Target, an ASCH domain-containing protein from Acinetobacter: MNIVLSIKPQFTNLILDGSKTIEMRTKIGKNFINGATIIIYSSTPIKAIVATAKINQIQILKKNEITEEHLKKICISEQYFNDYMQEKENCYLIEIKHVKKLDTPLYLKDLRKLGFTAPQSFCYAKECVQNLIDRQL

Starting antibody Fv, with heavy (HC) and light (LC) chains each numbered sequentially: VH: EVQLVESGGGLVQPGGSLRLSCAASGYTFDDYTMNWVRQAPGKGLEWMGWISSDGDDTIYADSVKGRFTFSLDTSKSTAYLQMNSLRAEDTAVYYCARKDDGDYLDYWGQGTLVTVSS VL: DIQMTQSPSSLSASVGDRVTITCKASQNIGLGLAWYQQKPGKAPKALIYSGYYLHSGVPYRFSGSGSGTDFTLTISSLQPEDFATYYCQQYFYRRRTFGQGTKVEIK

A model of the two together, with the target as the first chain:
């Protein structure tokens, strides 16, 4: 089951240029496993699926185990990290690989015609959405 | 049409408790995070926090943390704000507001007034 | 935490005037800024998101600009229904912050 991740545009740009290799979350689903396909949805103002990638590995770390090298790969400041991790003890570091940019973004206005709703964090891709992505790649 | 309707405001004494409701309609309740914002009379807007659509993730502003609790009843498409240990400075109009997938507050309720006074 | 400072705190203007309101963030917030309009006794309404995108149904006389720390809301030709208080809000961080508001009054 392929995973749609909602990511802010500034961070999707960093994924696409190779600077960001880790996505950090405080919550993941059961299908977040090594080798799983990630469908990258760039949130407002882009509102489009822009790329796919693969999960290389997932690390579960305590807040105090996050290093400066982790933050560099996540591409966030310490201030951003502390805000994000407020009242949280653990996070999931999702290392990504094999990023493939779509030739043409799949915009939310068109995806809604297939019953797609932009996730607040993540969702699992329906077959119809996956078929549109497969045609691009 | 998206609508958010707050209710449950009123007069309460310091130290008291009150529960506010935010009834949502015109959209799929489970797809959106709910924010709470308040405005003291004659003052600006103060963000109070949010609750994710599944209820598992919450953030509270420091001014209300430990005293206020957000919750949801998805079967009724309703968000709740439980306010405990109320203080005079909690006197405000309380709004619920829906978070868009782009994280701004795209729709707001009309507000409900809470007055904390002896 | 992130402080949002609006300027001016209030202004007086006539119908047809060009009105400019600024919002300054204490730290870089990218494009994670929205503008809201609030009329007396009413709830706020979204005007601008992501610094410069118009929320649905907002007249084109409203525009936003800026990024990072300095943002501007402009009303190109003020209308009678535009007399209101305007708030900026950062949402780059999970803990949101509003500016203190700018009241636009009729001259």
């Amino acid at each position: 089951m392929n995973i749609v991740l909602s990511i802010k545009p500034q961070f999707t740009n960093l994924i696409l240029d190779g600077s960001k290799t880790i996505e950090m979350r405080t919550k993941i689903g059961k299908n977040f496993i090594n080798g799983a396909t990630i469908i990258i949805y760039s949130s407002t103002p882009i509102k489009a699926i822009v790329a796919t990638a693969k999960i290389n590995q997932i690390q579960i770390l305590k807040k105090n185990e996050i290093t400066e090298e982790h933050l560099k790969k996540i591409c966030i400041s310490e201030q951003y990290f502390n805000d994000y991790m407020q009242e949280k003890e653990n996070c999931y570091l999702i290392e990504i690989k094999h990023v493939k940019k779509l030739d043409t973004p799949l915009y939310l206005k068109d995806l809604r015609k297939l019953g797609f709703t932009a996730p607040q964090s993540f969702c699992y891709a329906k077959e119809c959405v996956q078929n549109l992505i497969d045609r691009q790649l | 049409e998206v609508q958010l309707v707050e209710s449950g405001g009123g007069l309460v004494q310091p130290g008291g408790s009150l529960r506010l409701s935010c009834a949502a309609s015109g959209y799929t309740f489970d797809d959106y995070t709910m924010n709470w914002v308040r405005q003291a009379p004659g003052k600006g807007l103060e963000w109070m926090g949010w609750i994710s659509s599944d209820g598992d993730d919450t953030i509270y502003a420091d001014s209300v943390k430990g005293r206020f609790t957000f919750s949801l009843d998805t079967s009724k498409s309703t968000a709740y704000l439980q306010m405990n240990s109320l203080r005079a400075e909690d006197t405000a109009v309380y709004y619920c507001a829906r978070k868009d997938d782009g994280d701004y507050l795209d729709y707001w309720g009309q507000g409900t007034l809470v007055t904390v006074s002896s | 935490d992130i402080q949002m400072t609006q300027s001016p705190s209030s202004l007086s203007a006539s119908v047809g005037d060009r009105v400019t309101i600024t919002c300054k963030a204490s730290q870089n917030i990218g494009l994670g800024l929205a503008w809201y309009q609030q009329k007396p006794g009413k709830a706020p309404k979204a005007l601008i998101y992501s610094g410069y995108y118009l929320h649905s149904g907002v007249p084109y006389r409203f525009s936003g600009s800026g990024s990072g720390t300095d943002f501007t809301l402009t009303i190109s030709s003020l209308q009678p229904e535009d007399f209101a208080t305007y708030y900026c809000q950062q949402y780059f961080y999970r803990r949101r912050t509003f500016g203190q508001g700018t009241k636009v009054e009729i001259k």

All structures here are computed, and the effect of each swap is inferred from those predictions rather than measured.

## Mutant 1

One would expect HC Y32N/LC Y49R/LC F92L to bind far more weakly than the starting design, which remains the baseline. In the baseline, HC Y32 grazes target Q120, LC Y49 rests on target T44, and LC F92 lies against target Y80 while its backbone hydrogen-bonds to target K8. The mutant cannot be placed reliably on the target. Losing aromatic packing is a plausible cause, but no single swap can be blamed.

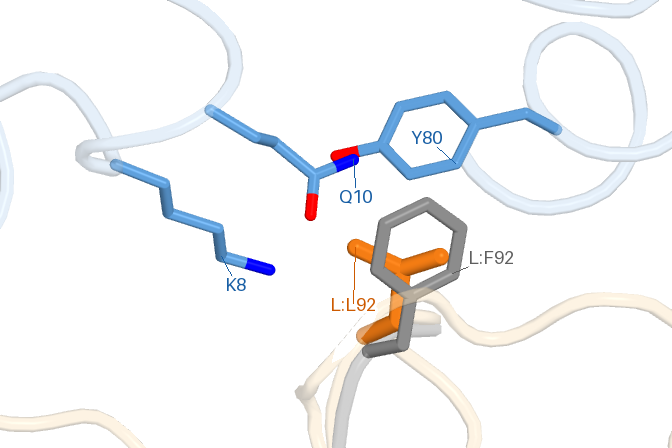
LC F92L near target K8, Q10 and Y80, with the old side chain gray, the new one orange and target residues blue. Each close-up shows one of several predicted models, with close polar atoms joined by dashes; a bond that most other predictions lack is treated as absent in the text.

## Mutant 2

HC K99M/LC R96H is predicted to be about as good a binder as the baseline and is not kept. Methionine reduces the lysine's hydrogen bond with target Q120 to a glancing contact, and HC D101 comes off target A118. Neither residue at LC 96 steadily engages the target. The lost contacts appear dispensable here.

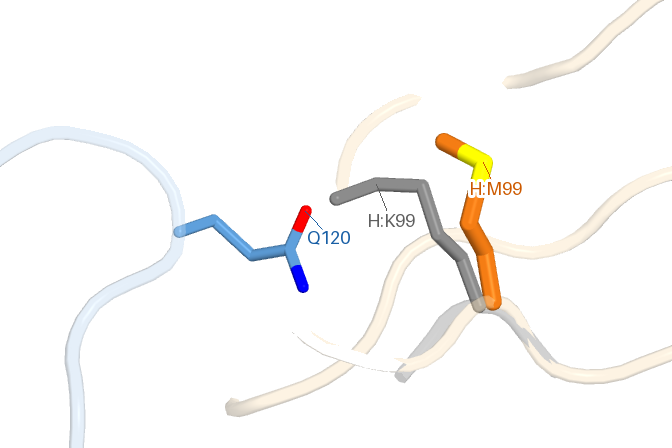
HC K99M beside target Q120.

## Mutant 3

Next to the baseline, HC D57N is modelled to bind far worse, and it is dropped. HC D57, in CDR-H2, forms a salt bridge with target K88, whereas the mutant has no dependable binding geometry. Asparagine is nearly the same size but neutral, which suggests that the charge is what matters.

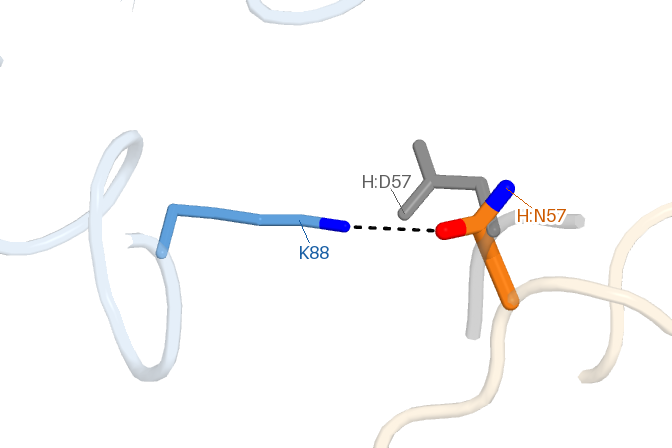
HC D57N beside target K88.

## Mutant 4

If you make LC R95E, predicted binding stays about level, so the baseline stands. Like arginine, glutamate at this CDR-L3 position lies against target Q86 and hydrogen-bonds to it. It adds a backbone hydrogen bond to target D83, and HC I59 gains contact with target Q86. Repulsion between the glutamate and target D83 may cancel these gains.

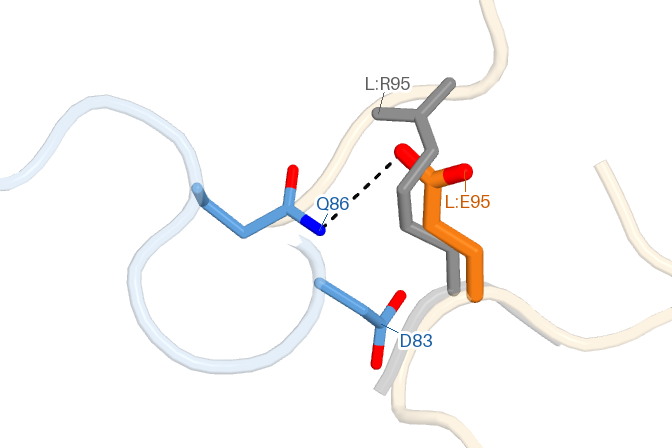
LC R95E with target D83 and Q86.

## Mutant 5

With HC Y32L/HC K99M, the predicted interaction is reinforced, and this becomes the baseline. HC L32 brushes target A118 as well as Q120, while HC M99 gives up the hydrogen bond to target Q120. Nearby hydrogen bonds involving backbone change hands: one to target Q120 passes from HC D31 to HC D100, and one to target T44 from HC G102 to HC D101. Both new side chains touch only lightly, so the benefit may come from CDR-H1 and CDR-H3 settling differently.

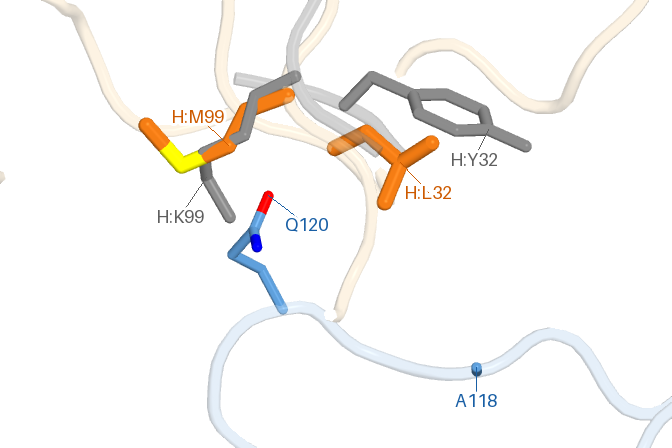
HC Y32L/HC K99M with target A118 and Q120.

## Mutant 6

HC D100Q/HC Y104N/LC F92Y is predicted to show weaker binding than the baseline and is set aside. HC D100 has a salt bridge to target K47 and hydrogen bonds to target T44 and Q120; glutamine merely skims T44. HC N104 loses the tyrosine's packing against target T44, while LC Y92 still meets target Y80. The CDR-H3 losses look the likelier cause, though the swaps are not separated.

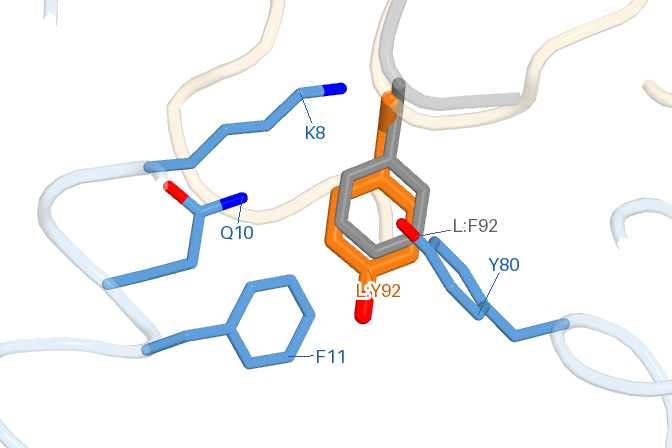
LC F92Y among target K8, Q10, F11 and Y80.

## Mutant 7

One would expect HC D103N/LC F92M to bind far more weakly than the baseline, which is retained. HC D103 forms a salt bridge with target K8 and a hydrogen bond with target Q120, but asparagine hardly reaches either. Methionine at LC 92 preserves contact with target Y80. The missing charge pair is a natural explanation, although losing the ring may also count.

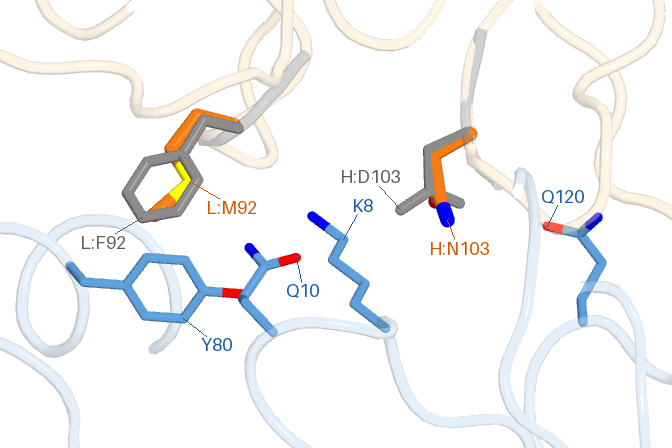
HC D103N/LC F92M with target K8, Q10, Y80 and Q120.

## Mutant 8

LC H55Q is predicted to be roughly as good a binder as the baseline and is not carried into the next mutant. Neither side chain at this CDR-L2 position makes lasting contact with the target. Elsewhere, LC F92 picks up target Q10 and HC D100 loses its backbone hydrogen bond to target Q120, with no evident net effect.

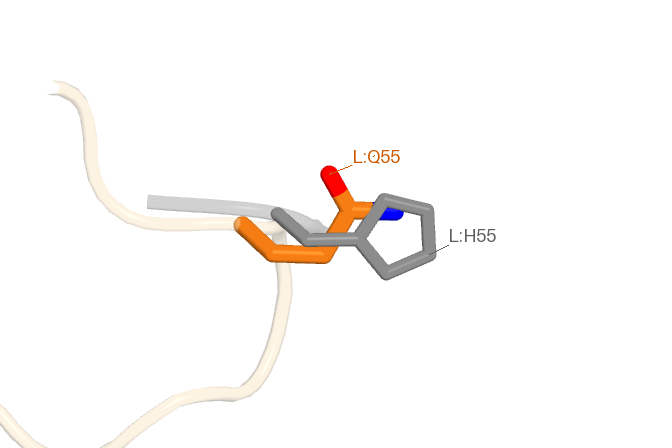
LC H55Q, with no target residue near enough to draw.

## Mutant 9

Next to the baseline, HC L32Y/LC Y93F is computed to bind worse, and neither swap is kept. The restored HC Y32 no longer touches target A118, and the backbone hydrogen bond to target Q120 moves from HC D100 back to HC D31. LC F93 covers target Q79, Y80 and D83 as tyrosine does, and LC R95 gains a backbone hydrogen bond to target D83. Either swap, or both, could be responsible.

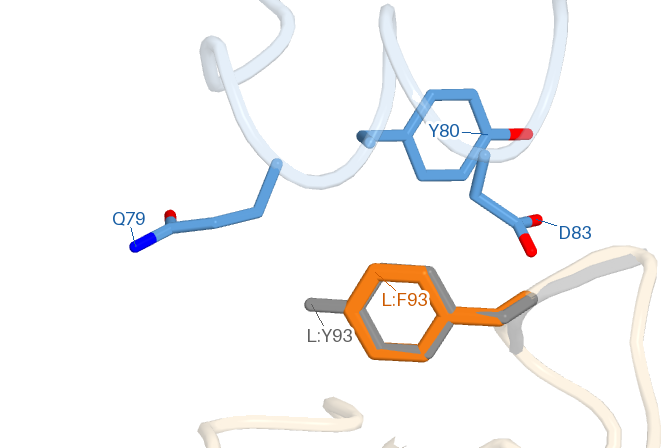
LC Y93F against target Q79, Y80 and D83.

## Mutant 10

If you make HC T33N, predicted binding goes up, giving a new baseline. This CDR-H1 position keeps its backbone hydrogen bond to target Q120 and trades a side-chain hydrogen bond for packing against that residue. HC D31 also gains a hydrogen bond to target T117. Asparagine may let the loop fit this stretch better than branched threonine does.

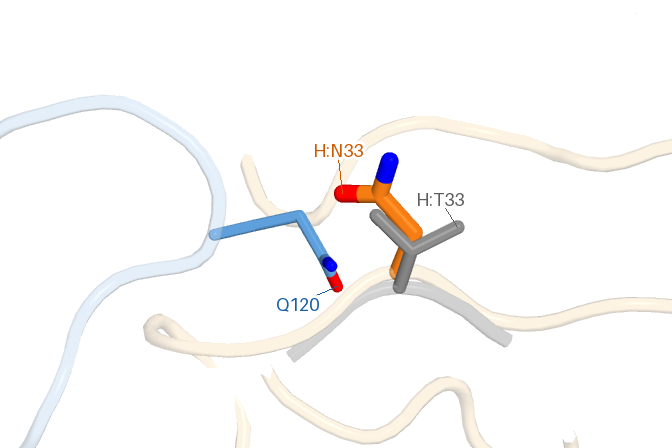
HC T33N beside target Q120.

## Mutant 11

With HC L32Y alone, the modelled interaction is undermined, so leucine stays. Tyrosine grazes target Q120 but misses A118. HC D31 loses its hydrogen bond to target T117 and exchanges one backbone bond to target Q120 for another, while HC N33 loses its own. Leucine's advantage is now isolated and probably lies in how it positions its neighbors.

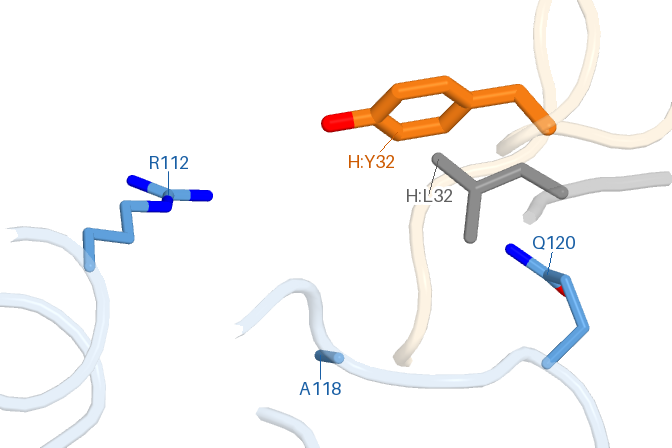
HC L32Y with target R112, A118 and Q120.

## Mutant 12

LC G32D is expected to show stronger binding than the baseline and replaces it. Glycine at this CDR-L1 position has no consistent target contact, whereas aspartate forms a salt bridge with target K8, already a partner of HC D103. A second carboxylate at that lysine apparently outweighs the packing lost between HC D100 and target T44.

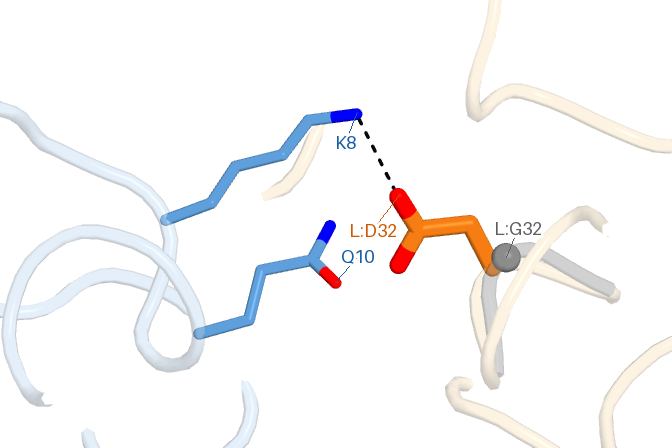
LC G32D with target K8 and Q10.

## Mutant 13

One would expect LC Y93F alone to bind more weakly than the baseline, so tyrosine stays. Phenylalanine still lies against target Y80 and D83 but lets go of Q79, and HC D56 loses packing with target K27. The hydroxyl seems useful, though contact with target Q79 may not be the whole reason, since phenylalanine keeps it in mutant 9.

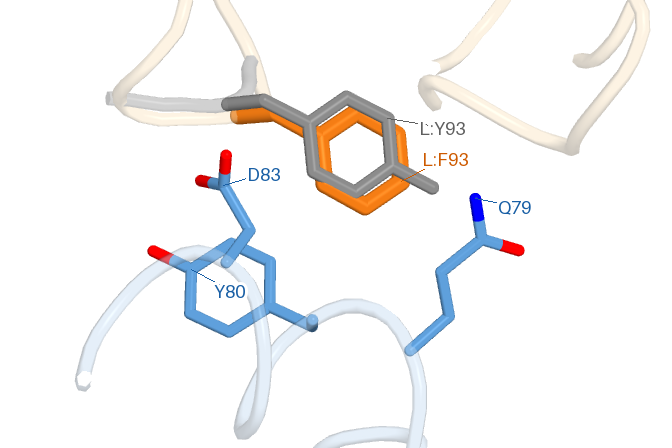
LC Y93F beside target Q79, Y80 and D83.

## Mutant 14

LC G30Y is predicted to be a better binder than the baseline and is carried forward. Where glycine makes no stable contact, tyrosine reaches target Q10. LC F92 gains packing with target F11, HC D31 with target T117, and HC G102 regains its backbone hydrogen bond to target T44. The added surface seems to outweigh the contacts with target Q120 lost by HC N33, M99 and D103.

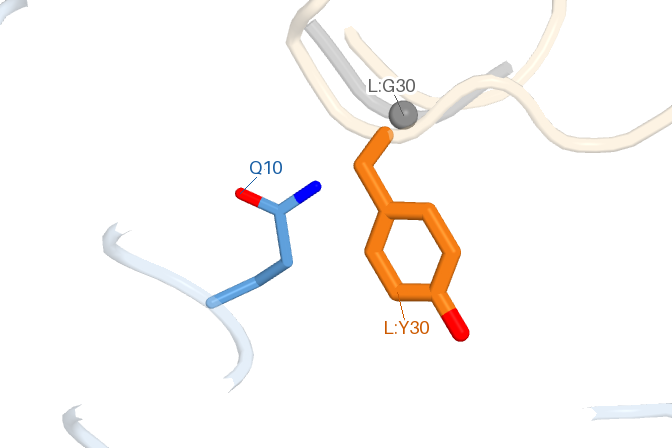
LC G30Y beside target Q10.

## Mutant 15

Next to the baseline, HC D30S/LC H55Q/LC R94L is modelled to bind better, and all three swaps are kept. HC 30 and LC 55 have no regular target contact before or after. LC L94 retains the backbone hydrogen bond to target D83 and the packing against target Y84. It sheds arginine's hydrogen bond to the target Y84 backbone, but also a positive charge close to target K88. Relieved repulsion is a plausible reason, though LC R94L is never tested alone.

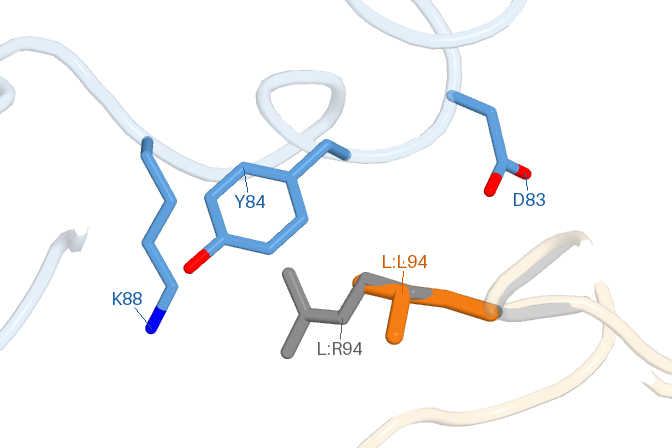
LC R94L with target D83, Y84 and K88.

## Final design

Mutant 15 is the best overall, predicted to bind far better than the start and with a confidently modelled interface. It carries HC D30S/Y32L/T33N/K99M and LC G30Y/G32D/H55Q/R94L.

Final sequence: VH: EVQLVESGGGLVQPGGSLRLSCAASGYTFSDLNMNWVRQAPGKGLEWMGWISSDGDDTIYADSVKGRFTFSLDTSKSTAYLQMNSLRAEDTAVYYCARMDDGDYLDYWGQGTLVTVSS VL: DIQMTQSPSSLSASVGDRVTITCKASQNIYLDLAWYQQKPGKAPKALIYSGYYLQSGVPYRFSGSGSGTDFTLTISSLQPEDFATYYCQQYFYLRRTFGQGTKVEIK

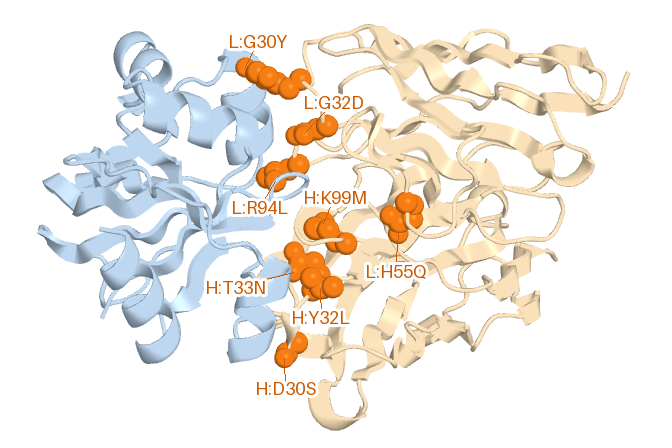
The whole final complex, with the target pale blue, the binder pale orange and side chains that differ from the start as orange spheres.

## What this target wants

The predictions favor acidic side chains facing the target's lysines: HC D57 at K88, HC D103 and LC D32 at K8, HC D100 at K47, and HC D54 and D56 at K27. Single swaps support HC D57 and LC D32; the rest depend on combined swaps or contacts alone.

They also favor light-chain aromatics: LC Y30 on target Q10, LC F92 on target F11 and Y80, and LC Y93, with its hydroxyl, across target Q79, Y80 and D83. LC Y49 and Y53 cover target T44 and P45, alongside hydrogen bonds from CDR-H3. Near target T117 to Q120, the preferred residues are leucine at HC 32 and asparagine at HC 33.

The predictions argue against turning the salt-bridging aspartates into amides, stripping several interface aromatics at once, or using tyrosine at HC 32 or phenylalanine at LC 93. More tentatively, they favor a nonpolar side chain over a positive one at LC 94, beside target Y84 and K88.